The starting design is a helical minibinder of 65 residues that lies against a bacterial DUF4154 domain-containing protein, meeting it through its first, third and fourth helices. All structures and binding effects described here are computed predictions, and none has been measured.

Target sequence: MALLVAACLAAGHAPDARAQEAAPSEYQVKAAFLYNFAKFVEWPTEAFQDATSPFVIGVLGNDPFEGALDQTVRGKKVNGRAMAVRRLKEEALGGCHILFISASEKRPLWQILGCLKGSSVLTVGEMESFTQAGGIVNFVMKEGRVRFEINADGAERARLRVSSKLLALAKVVRDGKIGKD

Starting design: DEEARRYVEFFYDLFRGSPEALERAREIVRAKKSPAEILEKLQELMASLSPAETIRLLEEWTASQ

The predicted pose of the binder on its target:
Amino acid sequence: MALLVAACLAAGHAPDARAQEAAPSEYQVKAAFLYNFAKFVEWPTEAFQDATSPFVIGVLGNDPFEGALDQTVRGKKVNGRAMAVRRLKEEALGGCHILFISASEKRPLWQILGCLKGSSVLTVGEMESFTQAGGIVNFVMKEGRVRFEINADGAERARLRVSSKLLALAKVVRDGKIGKD
Amino acid sequence: DEEARRYVEFFYDLFRGSPEALERAREIVRAKKSPAEILEKLQELMASLSPAETIRLLEEWTASQ
């Protein structure tokens, strides 16, 4: 086997134990969840320009995915739509279906979420009190594991229908702001 | 109880790509606990998977839907 190198060749096994692939990062796991969200949340028809419009995942702030999100969605479709990842500036926030709000974003959450009032954007964060501020999905790291909360009130205000399958994976919370802009 | 059956079926479907996780899920369901407790333990099981296994199962399951 070549390699140390050669040690991998003979067995027809996945490449050698000596040159192991790096363990996936938390953001590779979160990217897999974002793809899942795209399939298990329903957007109103008005959220799409037409039948050919892509499904857009926006990233606001510094992109922690480092290409993992692009790789996760490449070549995949949701409800017949190609998926696109876009790195956004503040004025384009309502042009996506999922908006990941990076912890690096310096603006207060109430300003960002306020810009999305009336739109059907699944907001996703990874910061304390995200759902209490009116955000919809919040990733939480517990003991090195990715978990997430879903704010059912926030989803309802955004006119997003969350599949019971997705709810089974989540901790469901409510912010008490139904009907409030 | 109908709701609990749906959650159990969902987790069995999610875990079908991991014989170890599926067996653990069956043990949880057989433990004669309340539906809420079963759901909590199935969620903990999902959260306990390695990052690589989580990505593989989740993407396989999501793509199959």
């Amino acid at each position: 086997m070549a390699l140390l190198v050669a040690a991998c060749l003979a067995a027809g096994h996945a490449p050698d134990a000596r040159a192991q692939e790096a363990a996936p990062s938390e953001y590779q796991v979160k990217a897999a969840f974002l793809y899942n969200f795209a399939k298990f949340v329903e957007w109103p028809t008005e959220a799409f320009q037409d039948a050919t419009s892509p499904f857009v995942i926006g990233v606001l702030g510094n992109d922690p995915f480092e290409g993992a999100l692009d790789q996760t969605v490449r070549g995949k479709k949701v409800n017949g739509r190609a998926m696109a990842v876009r790195r956004l500036k503040e004025e384009a926030l309502g042009g996506c279906h999922i908006l990941f709000i990076s912890a690096s974003e310096k603006r207060p959450l109430w300003q960002i979420l306020g810009c999305l009032k009336g739109s059907s954007v699944l907001t996703v964060g990874e910061m304390e009190s995200f759902t209490q501020a009116g955000g919809i999905v919040n990733f939480v790291m517990k003991e090195g594991r990715v978990r997430f909360e879903i704010n059912a009130d926030g989803a309802e205000r955004a006119r997003l229908r969350v599949s019971s399958k997705l709810l089974a994976l989540a901790k469901v919370v409510r912010d008490g702001k139904i009907g409030k802009d | 109880d109908e709701e609990a059956r749906r959650y159990v079926e969902f987790f069995y479907d999610l875990f079908r790509g991991s014989p170890e996780a599926l067996e653990r899920a069956r043990e949880i369901v057989r433990a004669k606990k309340s539906p809420a407790e079963i759901l909590e333990k199935l969620q903990e099981l999902m959260a306990s998977l390695s990052p690589a296994e989580t990505i593989r199962l989740l993407e396989e399951w999501t793509a199959s839907q």

On the binder's first helix, Tyr7, Phe10 and Phe11 cover a helical patch formed by target Lys165, Ala168 and Leu169. From the third, Gln43 hydrogen-bonds to the backbone of target Ala168 and Ala170, and Ala47 meets target Arg145 and Arg147. The fourth helix presents Pro51, Ala52, Ile55, Leu58, Trp61 and Thr62 to the target stretch from Pro24 to Phe40, and the terminal Gln65 reaches target Phe40 and Lys165.

If the binder is given Ile55Asp, it is predicted to bind far worse than the starting design. Ile55 nestles among target Pro24, Gln28, Val29 and Ala32, and with aspartate the binder can no longer be placed reliably. The likely cause is the cost of burying a charge in a mostly nonpolar site. Isoleucine stays.

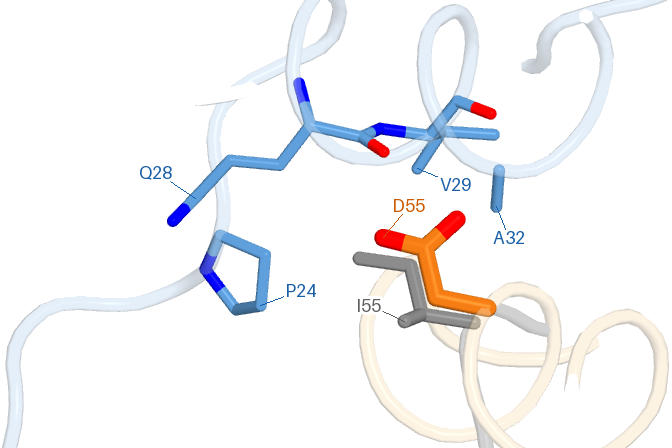
Ile55Asp overlaid on the earlier pose, with the old side chain in gray, the new one in orange and target Pro24, Gln28, Val29 and Ala32 in blue. Dashes in these pictures mark polar contacts in a single prediction; the description keeps to bonds found in a majority of the models.

Assessed with Met46Phe, the binder is predicted to outperform the starting design. On the third helix, methionine only grazes target Leu169, whereas phenylalanine rests against both Leu169 and target Phe33. The ring plausibly fills a hydrophobic space between these two target helices. A backbone hydrogen bond to target Arg145 also passes from binder Ala47 to Leu49. This candidate becomes the best design so far.

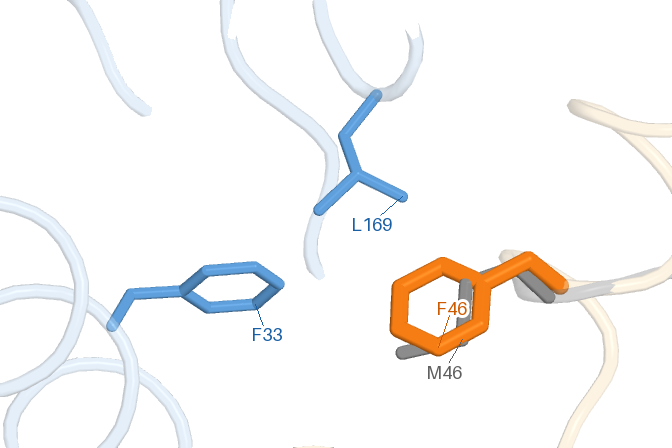
Met46Phe beside target Phe33 and Leu169.

The binder bearing Thr62Ile is expected to engage the target far less tightly than the best design so far. Thr62, on the fourth helix, touches target Tyr35, Lys39 and Phe40 and hydrogen-bonds to Asn36, with a backbone bond to Lys39. The candidate has no dependable bound arrangement, perhaps because a branched, wholly nonpolar side chain suits this partly polar site poorly. The edit is dropped.

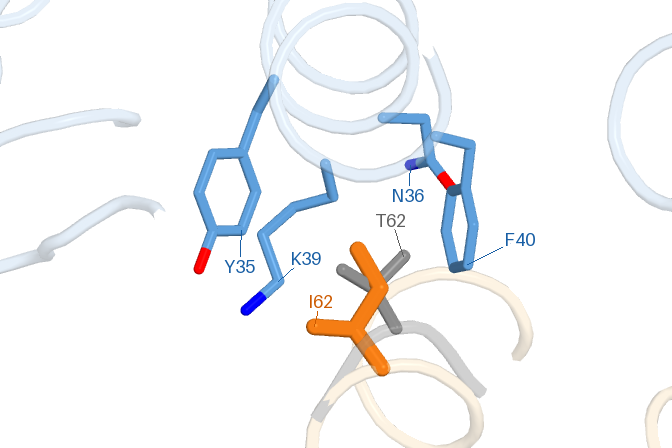
Thr62Ile with target Tyr35, Asn36, Lys39 and Phe40.

Introduced into the best design so far, Ala52Ser produces essentially no change in predicted binding. Either residue, near the start of the fourth helix, leans on target Pro24, so the added hydroxyl appears to offer little. Alanine is retained.

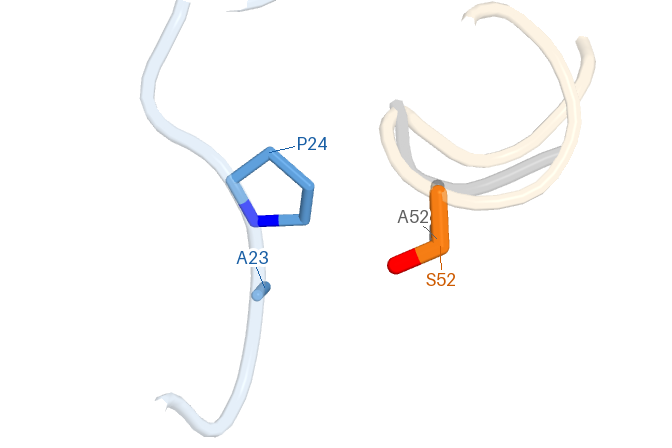
Ala52Ser near target Ala23 and Pro24.

Given Glu44Gln + Glu59Trp + Trp61Arg, the binder is predicted to bind far worse. Beforehand, Glu44 brushes target Arg147 and Glu59 brushes target Ala32 and Lys76, while Trp61 lies against target Phe40 and Lys165. Afterwards no credible placement emerges. Exchanging that aromatic contact for a positive charge beside a lysine is a reasonable suspect, but the effects of the edits cannot be separated. None is kept.

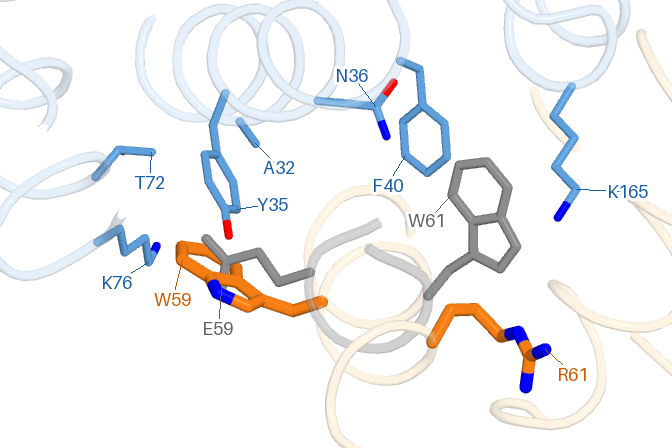
Glu59Trp + Trp61Arg overlaid on the earlier pose, with target residues including Ala32, Phe40, Lys76 and Lys165.

With Ser50Tyr, the modelled binder underperforms the best design so far by a wide margin. Ser50 sits in the loop before the fourth helix, in marginal contact with target Arg145, and the candidate's position on the target is uncertain. So faint a contact does not explain the loss, although a bulky ring might disturb the turn between the helices. Serine remains.

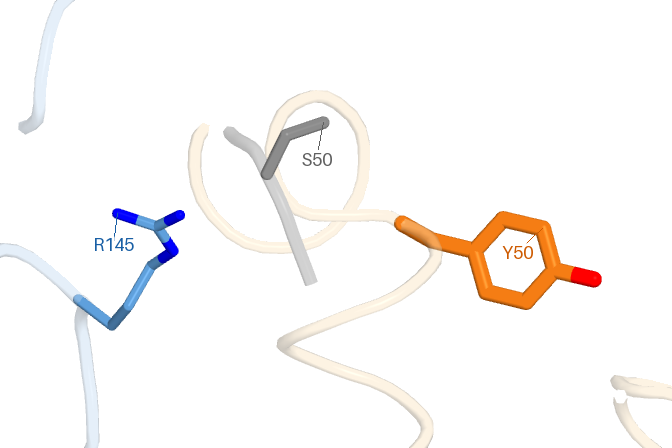
Ser50Tyr overlaid on the earlier pose, next to target Arg145.

The binder bearing Phe10Tyr is predicted to engage the target far more tightly than the best design so far. Phenylalanine contacts target Lys165, Ala168 and Leu169; tyrosine lies against target Ser164 and Lys165 and hydrogen-bonds to Ser164. That bond may contribute, but the fourth helix adjusts too: Trp61 gains target Leu169, Thr62 trades packing against target Phe40 for Asn36, and Thr54 leaves target Phe33. The edit is carried forward.

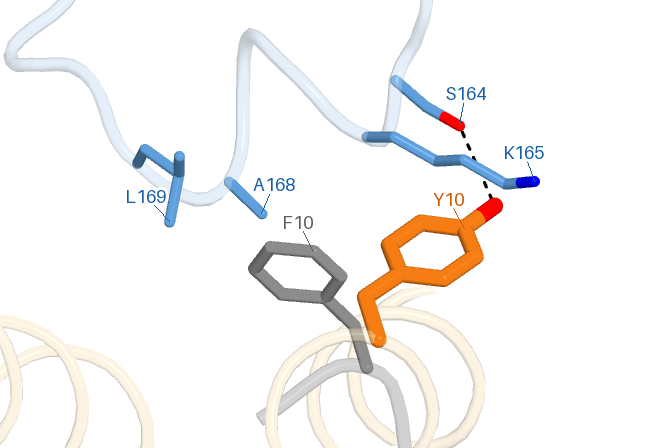
Phe10Tyr with target Ser164, Lys165, Ala168 and Leu169.

Introduced together, Tyr7Asn + Tyr10Val + Thr62Ser produce a gain in computed binding. Asn7 preserves the contact with target Ala168. Val10 gives up the bond to target Ser164 and sits against Lys165 and Ala168. Ser62 lets go of target Tyr35 and Asn36 but stays on Lys39, with a backbone hydrogen bond.

Elsewhere, binder Glu40 forms a salt bridge with target Arg147, and binder Gln43 replaces Phe46 against target Leu169. Smaller side chains may let the binder settle differently, though no single edit can take the credit. All three are adopted.

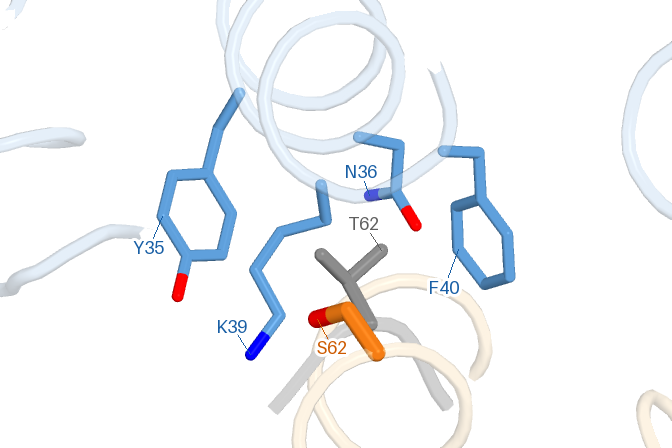
Thr62Ser with target Tyr35, Asn36, Lys39 and Phe40.

If the binder is given Asp13Glu, it is expected to bind much as before. Aspartate, on the first helix, has no stable partner, while the longer glutamate forms a salt bridge with target Lys165. Binder Ser62 meanwhile loses its backbone bond to target Lys39. The changes may cancel, or an exposed ion pair may simply be worth little. Asp13 is kept.

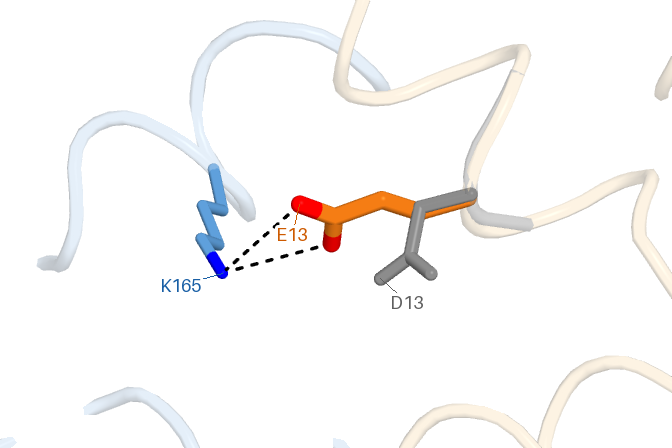
Asp13Glu beside target Lys165.

Assessed with Glu44Tyr + Ala52Val + Gln65Asn, the binder is predicted to underperform the best design so far. The local contacts persist: position 44 skims target Arg147, position 52 meets target Pro24, and position 65 holds target Phe40 and Lys165. However, the salt bridge from binder Glu40 to target Arg147 disappears, which may contribute. The responsible edit cannot be identified from this candidate, and it is set aside.

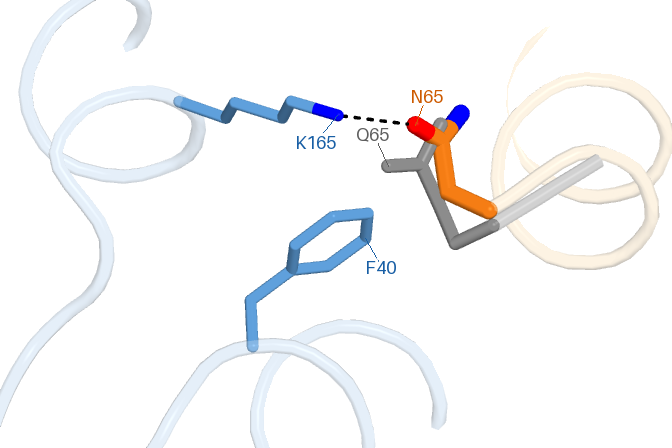
The Gln65Asn edit of the combined candidate, with target Phe40 and Lys165.

The binder bearing Ile38Thr is modelled as engaging the target about as tightly as the best design so far. Neither residue at this third-helix position makes lasting contact with the target, which probably explains the indifference. The edit is not taken up.

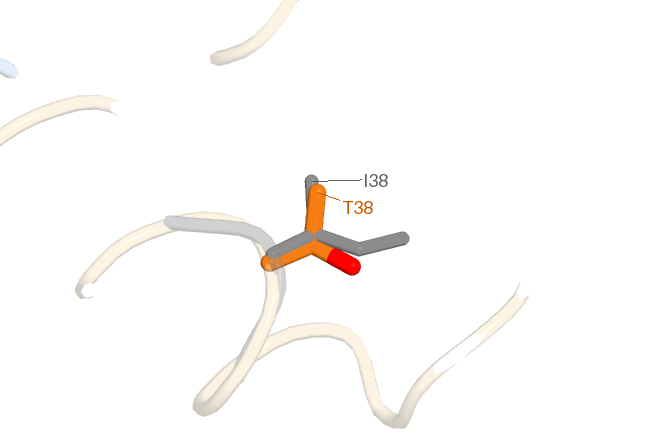
Ile38Thr, with no target residue near enough to be drawn.

Introduced into the best design so far, Gln43Tyr produces a large loss in predicted binding. Glutamine hydrogen-bonds to target Arg147 and to the backbone of Ala168 and Ala170, while touching Leu169. Tyrosine lies against target Leu169 and Ala170 without any of those bonds, and the binder's Glu40 salt bridge is lost as well. New contacts from binder Phe46 to target Leu169 and from binder Ser48 to target Arg145 do not compensate. The site appears to need the amide, which can both donate and accept hydrogen bonds, so glutamine stays.

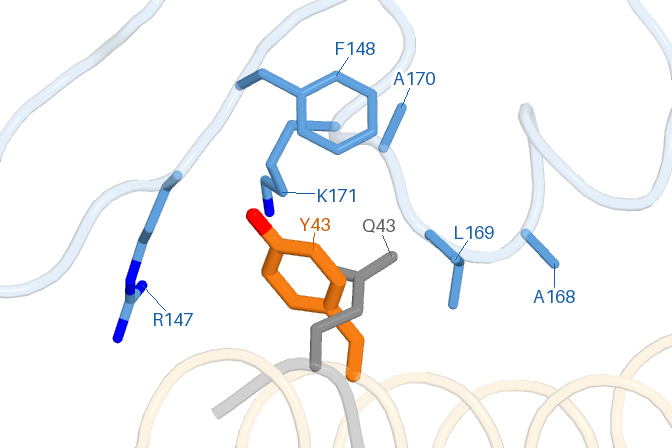
Gln43Tyr among target Arg147, Phe148, Ala168, Leu169, Ala170 and Lys171.

Given Ser48Asp, the binder is predicted to bind about the same. At the end of the third helix, a glancing contact with target Arg145 becomes a backbone hydrogen bond, and binder Phe46 regains target Leu169. Against this, binder Glu40 loses its bridge to target Arg147 and binder Ser62 its packing against target Lys39. The exchange seems even, and Ser48 is retained.

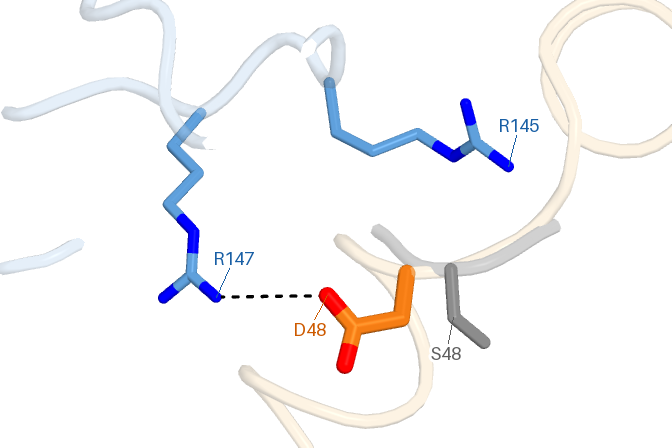
Ser48Asp near target Arg145 and Arg147.

With Pro51Ile, the modelled binder underperforms the best design so far. Proline opens the fourth helix against target Pro24, and isoleucine extends that contact to Ser25 and Val29. Further along, however, binder Ile55 loses target Ala32 and binder Leu58 loses target Asn36. Added bulk at the tip, or the loss of proline's rigidity, may unseat the rest of the helix. The edit is discarded.

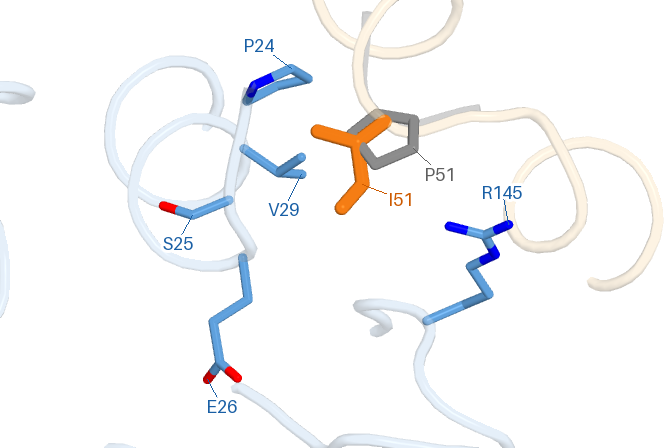
Pro51Ile with target Pro24, Ser25, Glu26, Val29 and Arg145.

The binder bearing Gln65Asn alone is expected to engage the target about as tightly as the best design so far. The shorter amide still touches target Phe40 and hydrogen-bonds to Lys165. The earlier loss with Glu44Tyr + Ala52Val + Gln65Asn therefore probably arises from the other edits or from the combination. Gln65 remains.

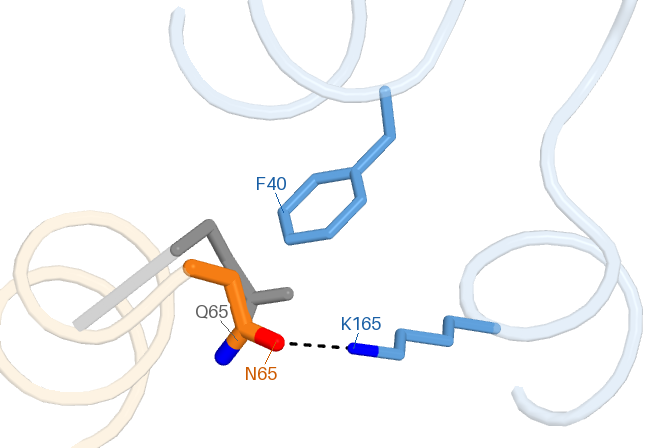
Gln65Asn alone, with target Phe40 and Lys165.

Introduced into the best design so far, Ser62Arg produces no appreciable change in computed binding. Arginine stretches along target Tyr35, Asn36 and Lys39 but lacks the backbone bond to Lys39 seen with serine. Size alone thus seems an unlikely reason for the isoleucine result. Threonine, serine and arginine share a polar group, although isoleucine and arginine are assessed in different backgrounds. Serine is kept.

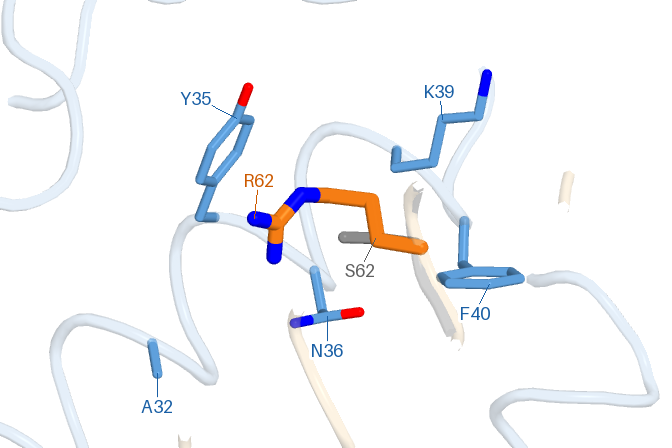
Ser62Arg with target Ala32, Tyr35, Asn36, Lys39 and Phe40.

The best design overall carries Tyr7Asn + Phe10Val + Met46Phe + Thr62Ser relative to the start. It is predicted to bind far better than the starting design, and its interface is modelled with confidence.

Final design: DEEARRNVEVFYDLFRGSPEALERAREIVRAKKSPAEILEKLQELFASLSPAETIRLLEEWSASQ

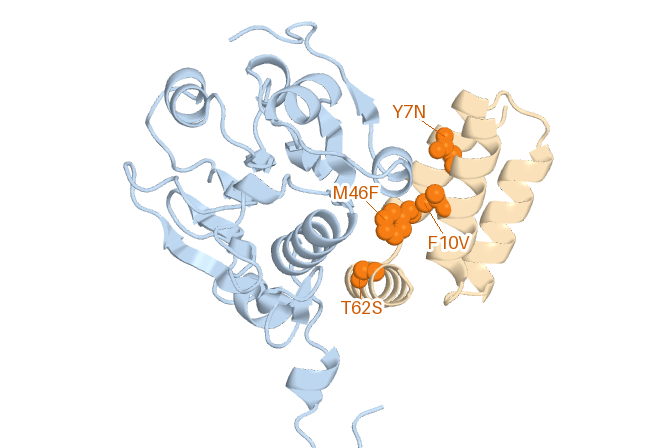
The whole final complex, with the target in pale blue, the binder in pale orange and the side chains that differ from the start as orange spheres.

Against this target, the predictions favor a hydrophobic center bordered by well-placed polar groups. Binder Ile55 and Leu58 cover the target surface around Val29, Ala32 and Phe33, an aromatic ring at binder position 46 adds to the contact with Phe33, and Trp61 spans target Phe40, Lys165 and Leu169. Of these, only positions 46 and 55 are probed individually. The clearest polar anchor is binder Gln43, bonded to the backbone of target Ala168 and Ala170. Salt bridges from binder Glu40 to target Arg147 and from binder Glu59 to target Lys76 accompany it in the final model. On the first helix, Phe11 and Leu14 cover target Leu169, while position 10 does well with tyrosine, or with valine alongside Asn7 and Ser62.

The predictions also favor serine and proline at binder positions 50 and 51 and a side chain with a polar group at 62, and they accept either amide at 65. They disfavor aspartate at 55, tyrosine at 43 or 50, and isoleucine at 51 or 62. Extra contacts at the rim bring no predicted benefit in the candidates at positions 13, 48 and 51, each of which gives up established contacts elsewhere.